# Side-chain changes at the interface of a nanobody and a response regulatory domain

## The starting design

The starting design is a nanobody (VHH) that sits across helices and adjoining loops of its target, a response regulatory domain-containing protein from the Cyanobacteriota/Melainabacteria group. All structures and binding effects here are computed rather than measured, and may be mistaken.

Target sequence: MAKKILIIEDYPATSKMIADILELEGFEAVIEPDGITGLKKAAEEKPDLILLDIMLPGMDGLEVCTALKTDPRTKTIPIIILSVKASNEEIKAGLDCGAEDYITKPFEPLQLIEAVKKYLI

Starting nanobody sequence: QVQLQESGGGLVQAGGSLRLSCAASGSISRFDFMGWYRQAPGKQRELVAVIWIGGTLYADSVKGRFTISRDNAKNTVYLQMDSLRPEDTAVYYCNADRIGPPRGNYWGQGTQVTVSS

Predicted complex (target, then binder):
């Protein structure tokens, strides 16, 4: 059975690119364009991993990460943050919210694939 | 058959407070997510706040001023709106979502909040 990866990303070109990379590697990709629908989909679909872009319009993406790690239905799902925010403070804040890893944009496809595989069981 | 009934809207001066309530009735006694959205004239409906077992989330525009809470025994969600501003003027909609069987997403009819300067 293909591992299911939830992508929370509001920009369609980016989410499509990520989904294509993952599907070429044999993963099932599910795309949600905002944090609230992403939270609901995570609880509903119970993906094996979440890729979370914290640059979400109108809400704090780190709070979405914290929320996923607080809900008993989703807290065990690994989260990798994807973000253009690359300062040491921003990366630390992402990891402190409970994300397992942080990948800065732009990234190479292999970098994404290796990070995803690292946290899948 | 689920009905969501909002109440508590109205006209208030800037800096004032309102408390919205949304009571759910019908065949579903439990919802996974309950929350509030709003729609100002000519704008898209936007999230205000949501509450569920994993916590609460607020739109950036209302953080520190609005508080969502829930009374599960009454199947009711509340929105305490403090330090109101004219830009908070909108129709406020209650939303309730059940993600487990039977699945369902439900909306109230909306309640008008008008904040005068």
């Amino acid at each position: 059975m293909a591992k299911k990866i939830l992508i929370i990303e509001d920009y369609p070109a980016t989410s499509k690119m990520i989904a294509d990379i993952l599907e070429l590697e044999g993963f099932e990709a599910v795309i949600e364009p905002d944090g609230i629908t992403g939270l609901k989909k995570a609880a509903e679909e119970k993906p094996d991993l979440i890729l979370l872009d914290i640059m979400l319009p109108g809400m704090d993406g780190l709070e979405v990460c914290t929320a996923l790690k607080t809900d008993p239905r989703t807290k065990t799902i690994p989260i990798i943050i994807l973000s253009v925010k690359a300062s040491n403070e921003e990366i630390k804040a992402g990891l402190d919210c409970g994300a397992e890893d942080y990948i800065t944009k732009p990234f190479e496809p292999l970098q994404l694939i290796e990070a995803v595989k690292k946290y899948l069981i | 058959q689920v009905q969501l009934q909002e109440s508590g809207g109205g006209l208030v001066q800037a800096g004032g407070s309102l408390r919205l309530s949304c009571a759910a009735s019908g065949s579903i006694s439990r919802f996974d997510f309950m929350g509030w959205y709003r729609q100002a004239p000519g704008k898209q409906r936007e999230l205000v706040a949501v509450i569920w077992i994993g916590g609460t989330l607020y739109a950036d525009s209302v953080k520190g001023r609005f508080t969502i809470s829930r009374d599960n025994a009454k199947n009711t969600v509340y929105l305490q709106m403090d330090s109101l501003r004219p830009e908070d003027t909108a129709v406020y909609y209650c939303n309730a979502d059940r993600i487990g069987p039977p699945r369902g997403n439900y909306w109230g009819q909306g309640t008008q909040v008008t904040v005068s300067s």

Numbering runs sequentially along each chain and follows no antibody scheme. The binder's Leu47, Val50, Trp52 and Leu57 cover a hydrophobic patch formed by target Ile36, Leu39 and Ala67. From CDR3, Asp97 and Arg103 form salt bridges with target Lys40 and Glu44, respectively, while Ile99 rests on the same helix. In CDR1, Asp32 pairs with target Arg73, and Phe33 lies against target Lys40. The binder's framework adds a backbone hydrogen bond from Asp60 to target Gly58 and a salt bridge from Lys63 to target Glu63.

Each trial mutates the working design, meaning the best so far, and is compared with it. Mutations carry forward only where stated.

## CDR3 and the neighbouring CDR2 contacts

Trial 1 combines A59R and D97E, and predicted affinity decreases sharply. Binder Ala59 originally only grazes target Gly58, whereas Asp97 pairs with target Lys40. Glutamate keeps the charge but may overreach its partner, and arginine adds considerable bulk. The variant cannot be placed reliably on the target, and neither mutation can be singled out.

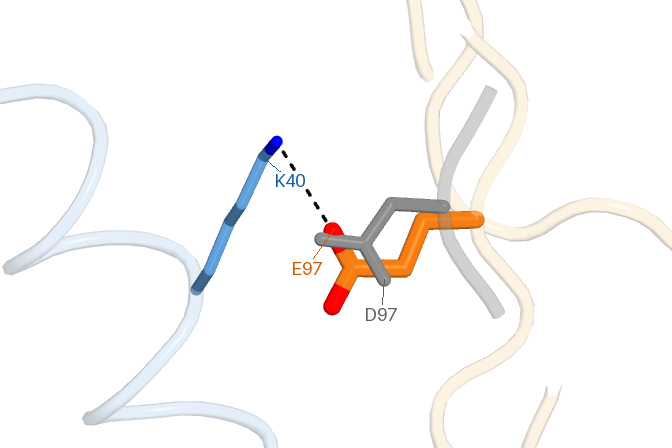
D97E beside target Lys40, with the old side chain in gray, the new one in orange and target residues in blue. Dashes in these pictures mark polar contacts in a single prediction; the text counts only contacts that most of the models share.

In trial 2, I99S is predicted to be very harmful. The isoleucine lies against target Ala43 and Glu44, and with serine no dependable binding arrangement emerges. A small polar group probably cannot replace the nonpolar cover on this helix.

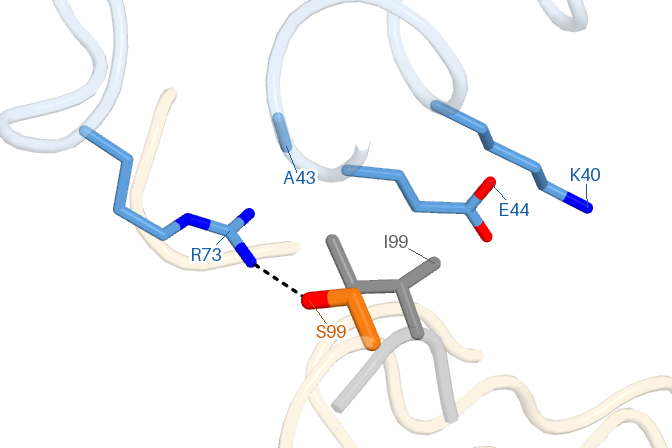
I99S with target Lys40, Ala43, Glu44 and Arg73.

Trial 3 introduces G54R and R103L, and the modelled interaction gets much weaker. Leucine cannot keep the salt bridge from binder Arg103 to target Glu44, while arginine replaces a glycine that skims target Ala67, Thr70 and Asp71. Either change could explain why the complex becomes uncertain.

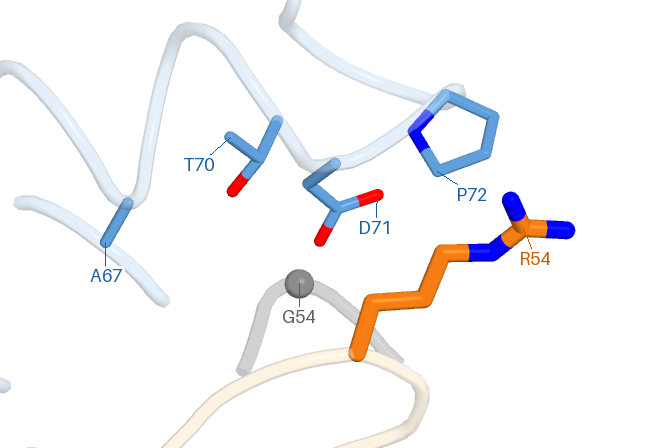
G54R near target Ala67, Thr70, Asp71 and Pro72.

With I99W, trial 4 is predicted to bind far more weakly. No convincing placement replaces the isoleucine's fit against target Ala43 and Glu44. Together with the serine result, this suggests that size and shape matter here as well as hydrophobicity.

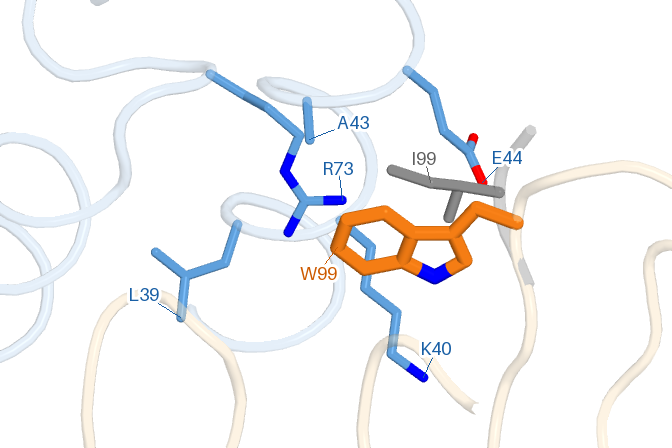
I99W among target Leu39, Lys40, Ala43, Glu44 and Arg73.

## CDR2 along the hydrophobic patch

L57N, in trial 5, is expected to reduce affinity greatly. The leucine contacts target Ile36, Leu39 and Glu63, but the variant has no well-defined position. Asparagine is similar in size, so the likely cost is burying a polar amide against a mostly nonpolar surface.

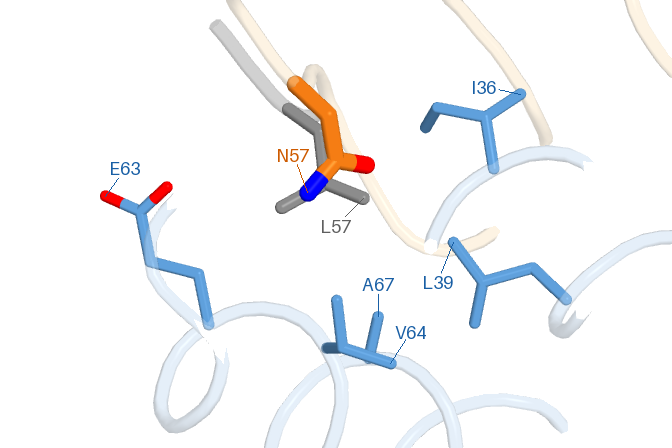
L57N facing target Ile36, Leu39, Glu63, Val64 and Ala67.

Trial 6 pairs G54H with D97E and is predicted to be strongly harmful. It adds a ring near target Ala67, Thr70 and Asp71 and lengthens the partner of target Lys40, leaving the new contacts unresolved. D97E also appears in trial 1, which casts suspicion on it without isolating its effect.

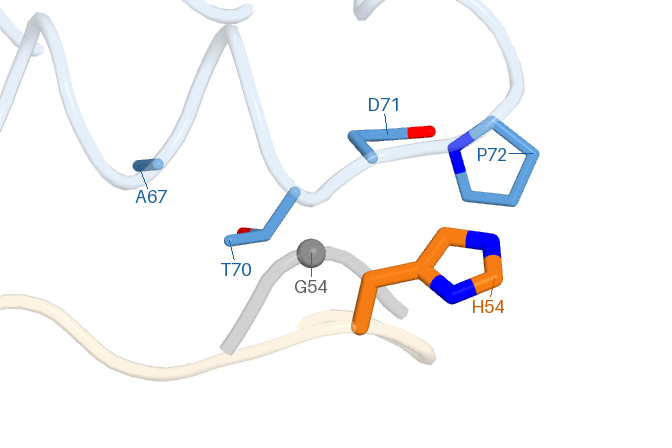
G54H beside target Ala67, Thr70, Asp71 and Pro72.

Trial 7 makes L57I, and predicted affinity increases. Isoleucine retains contact with target Ile36 and Glu63, but trades target Leu39 for Met59 and Val64. Branching closer to the backbone appears to fit the patch better while preserving the nonpolar character that asparagine lacks. L57I enters the working design.

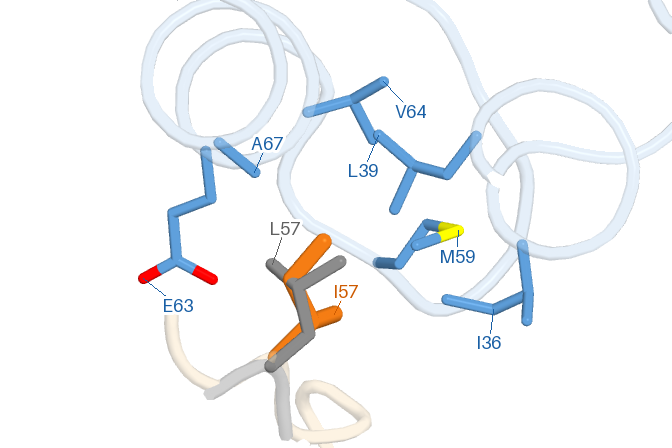
L57I with target Ile36, Leu39, Met59, Glu63, Val64 and Ala67.

## CDR1 and CDR3

In trial 8, D32E and I99T together make the modelled interaction much weaker. The salt bridge from binder Asp32 to target Arg73 dwindles to a marginal contact. Binder Thr99 hydrogen-bonds to that arginine instead of resting on target Ala43, and binder Ile53 leaves target Pro72. The new bond apparently does not offset these losses, although each mutation's share is unknown.

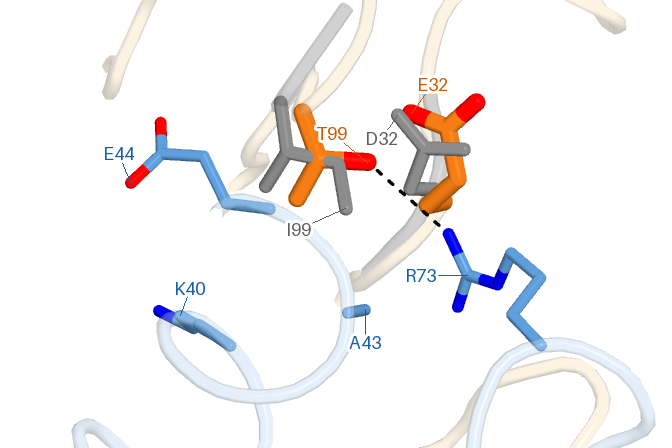
I99T and D32E with target Lys40, Ala43, Glu44 and Arg73.

Trial 9, carrying F33P and R103Y, is predicted to bind far more weakly. It removes both the aromatic ring over target Leu39 and Lys40 and the positive charge paired with target Glu44. Proline may also distort the binder's backbone. No trustworthy complex results, and the causes cannot be separated.

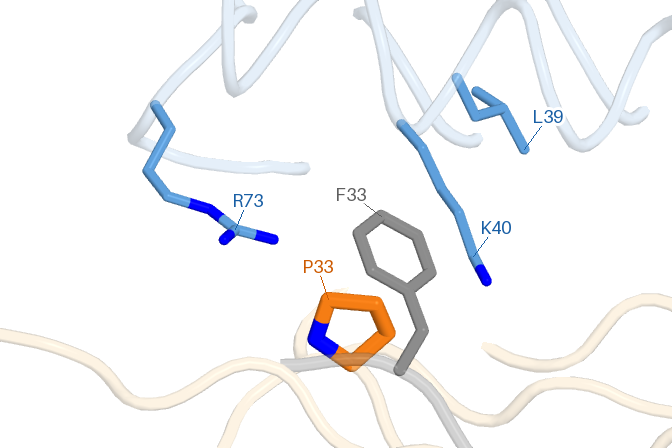
F33P near target Leu39, Lys40 and Arg73.

## Around the target's Asp71 loop and Ala43 helix

W52F, in trial 10, is expected to enhance affinity. Phenylalanine keeps the tryptophan's contacts with target Leu39 and Ala67, and lies against target Asp71 without hydrogen-bonding to it. Binder Ile53 also reaches that aspartate, while binder Ile57 loses its contact with target Glu63. The smaller ring may let CDR2 settle closer to the loop. W52F is carried forward.

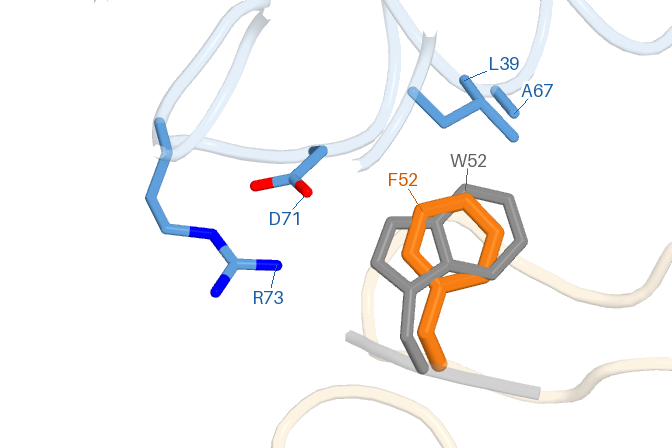
W52F with target Leu39, Ala67, Asp71 and Arg73.

Trial 11 makes I53V, which is predicted to be harmless, leaving affinity about the same. Valine meets target Asp71 and Pro72 just as isoleucine does, so the extra carbon seems to contribute little. The working design keeps Ile53.

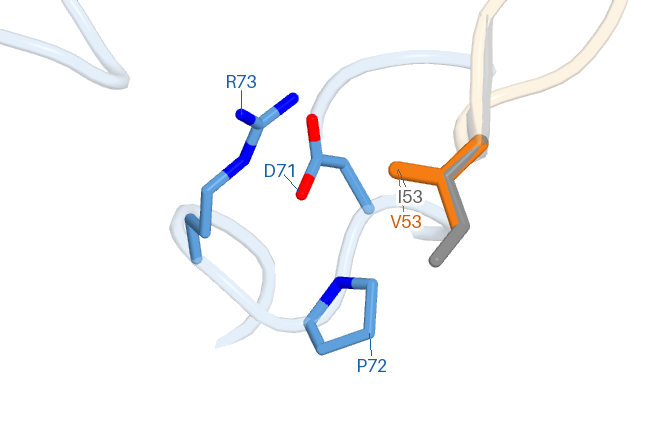
I53V beside target Asp71, Pro72 and Arg73.

With I53Y and Y58W in trial 12, predicted affinity decreases. Binder Tyr53 only brushes the target loop, giving up the isoleucine's close fit against target Asp71 and Pro72. Binder position 58 stays peripheral with either ring, and Ile57 gains contact with target Leu39 and Glu63. Lost loop packing is a plausible cause, but the pair leaves this open.

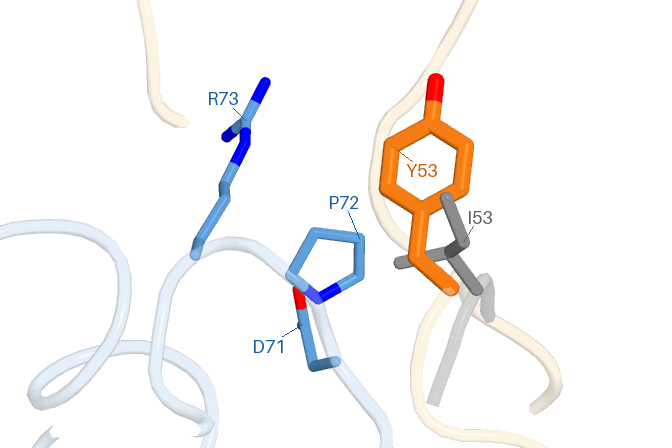
I53Y beside target Asp71, Pro72 and Arg73.

Trial 13 introduces G54L and is predicted to be very harmful. Where glycine lies lightly along target Ala67, Thr70 and Asp71, leucine grazes only Thr70. Binder Phe52 loses target Leu39 and Asp71, and binder Ile53 loses target Pro72, although Ile57 gains target Met59 and Glu63. The added side chain seems to lever part of CDR2 off the surface.

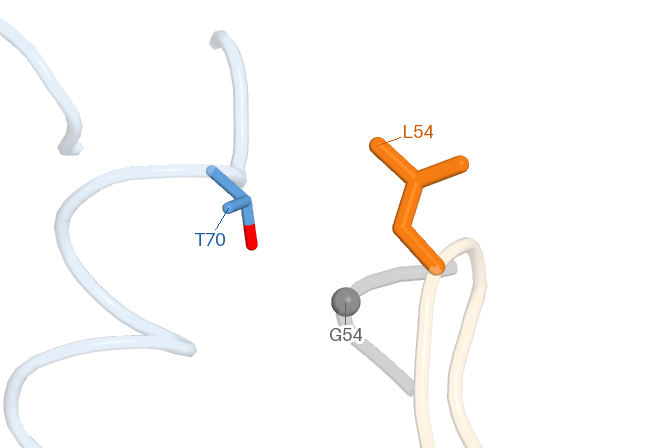
G54L near target Thr70, with the old binder laid onto the new pose.

For I99K, in trial 14, the modelled interaction gets far weaker. Lysine might seem a natural partner for target Glu44, yet it holds no stable contact, and the isoleucine's packing against target Ala43 and Glu44 disappears. Binder Phe52 also loses target Asp71. A flexible, charged side chain probably prefers solvent to this surface.

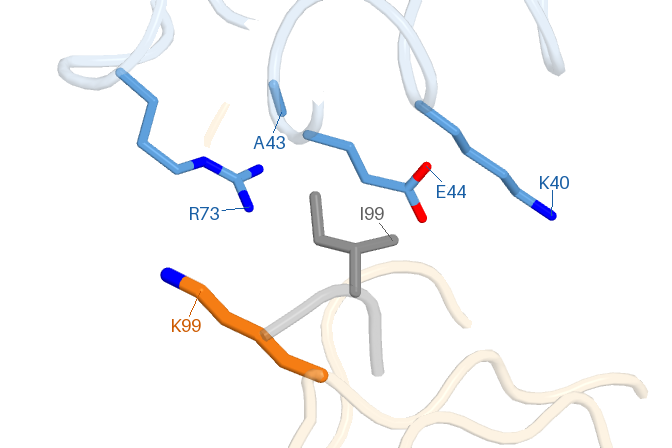
I99K with target Lys40, Ala43, Glu44 and Arg73.

Trial 15 combines F52N and G54K, which are expected to reduce affinity severely. The ring covering target Leu39, Ala67 and Asp71 becomes a small amide, and a long cationic chain replaces the nearby glycine. Lost packing and crowding could both contribute, but the variant's placement is too uncertain to tell.

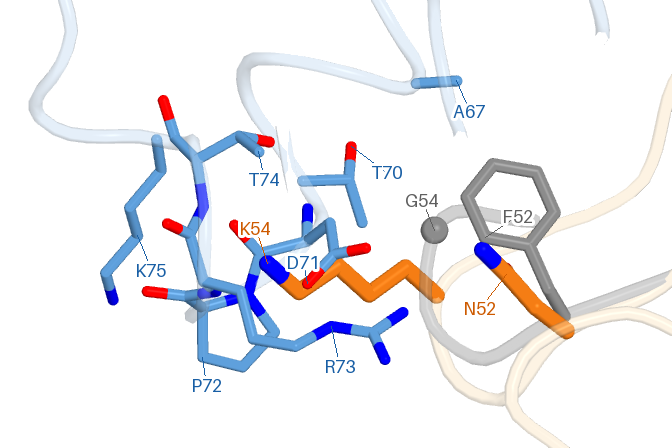
F52N and G54K near target Ala67 and Thr70 through Lys75, with the variant laid onto the earlier design's pose.

In trial 16, the F52V variant is predicted to bind more weakly. Valine scarcely reaches target Leu39 and Ala67 and no longer meets Asp71. Elsewhere, binder Ile99 shifts from target Ala43 to Lys40, and binder Ile53 and Arg103 lose packing against target Pro72 and Glu44, respectively. Spanning this site appears to take more than a small hydrophobic group.

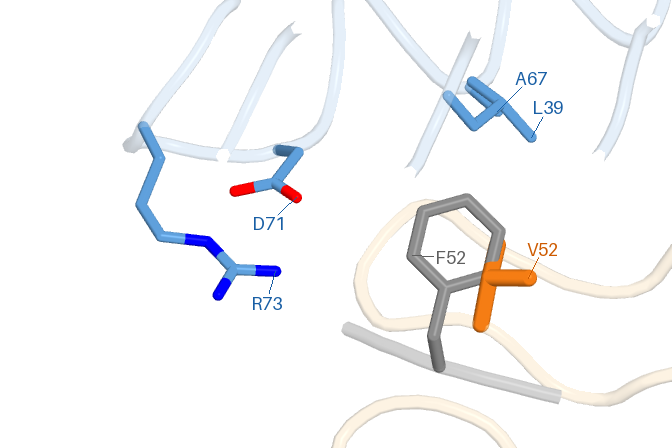
F52V with target Leu39, Ala67, Asp71 and Arg73.

Trial 17 pairs F52Y with I53S and is predicted to be helpful. Binder Tyr52 preserves the ring's contacts with target Leu39, Ala67 and Asp71 and adds a hydrogen bond to the backbone of Ala67. Binder Ser53 exchanges packing against target Asp71 and Pro72 for hydrogen bonds to Asp71 and Arg73, while binder Ile57 picks up target Leu39. Hydroxyl groups seem to suit this polar border of the patch, although neither mutation can be credited alone. Both join the working design.

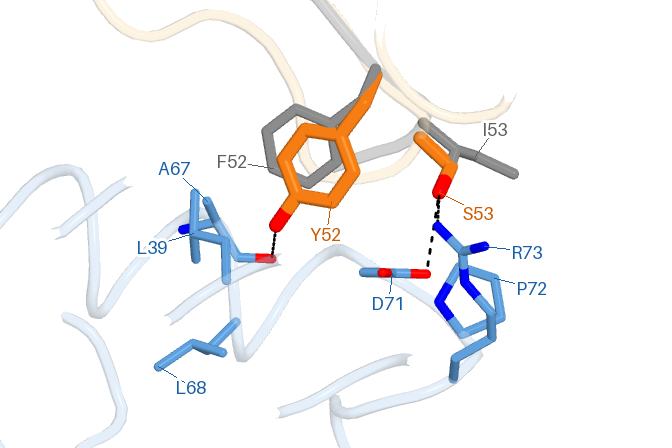
F52Y and I53S among target Leu39, Ala67, Leu68, Asp71, Pro72 and Arg73.

With S53N and R103L in trial 18, predicted affinity decreases steeply. Binder Asn53 loses the serine's hydrogen bonds to target Asp71 and Arg73, and Leu103 retains only a faint contact with target Glu44 in place of a salt bridge. Binder Asp32 gains packing against target Arg73, and binder Asn95 a hydrogen bond to target Lys40, but these apparently cannot make up for the combined loss.

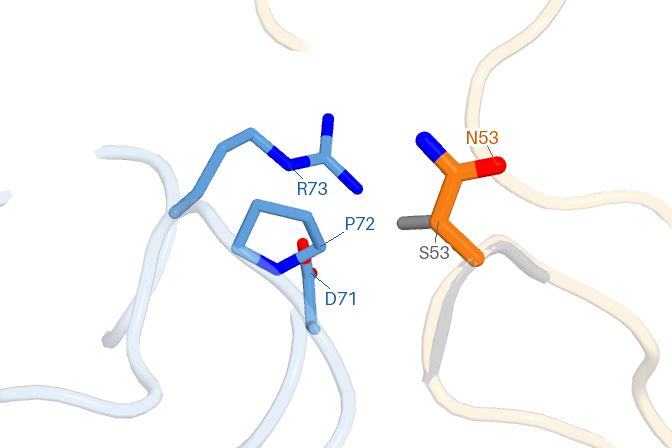
S53N beside target Asp71, Pro72 and Arg73.

Trial 19 makes G54H alone, and the modelled interaction gets weaker. Histidine lies against target Thr70 and Pro72, making fuller contact than glycine does. However, binder Tyr52 loses its packing against target Leu39 and Asp71 and its hydrogen bond to Ala67. As with leucine, a side chain here appears to unseat the nearby ring.

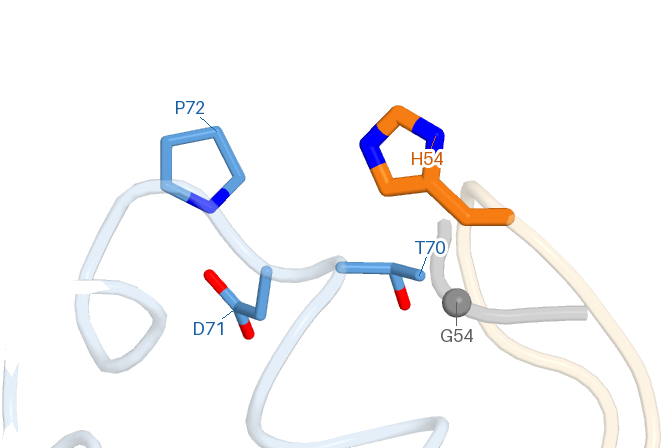
G54H with target Thr70, Asp71 and Pro72, with the old binder laid onto the new pose.

## The whole interface

The best design overall comes from trial 17 and differs from the start by W52Y, I53S and L57I. It is predicted to bind much more tightly than the starting design, and its interface is modelled with confidence.

Final nanobody sequence: QVQLQESGGGLVQAGGSLRLSCAASGSISRFDFMGWYRQAPGKQRELVAVIYSGGTIYADSVKGRFTISRDNAKNTVYLQMDSLRPEDTAVYYCNADRIGPPRGNYWGQGTQVTVSS

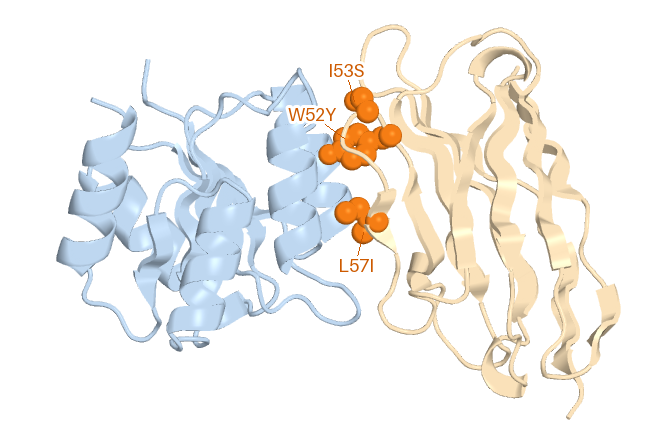
The final complex, with the target in pale blue, the binder in pale orange and side chains that differ from the start as orange spheres.

The predictions favor a binder that covers target Ile36, Leu39 and Ala67 with nonpolar groups and meets the surrounding charges with polar ones. In CDR2, this means isoleucine at position 57, supported by Val50 and framework Leu47, and an aromatic ring at 52. The preferred combination is Tyr52 with Ser53, which hydrogen-bond to the target's Ala67 backbone and its Asp71 loop. Binder position 54 is best left as glycine, and 99 as isoleucine, since every variant replacing either fares worse.

The models also favor retaining binder Phe33 and the salt bridges from binder Asp32, Asp97 and Arg103 to target Arg73, Lys40 and Glu44, respectively, though that evidence comes only from paired mutations. The binder changes they disfavor are a polar amide at 57, a small side chain at 52, added bulk at 54, and polar, charged or oversized residues at 99.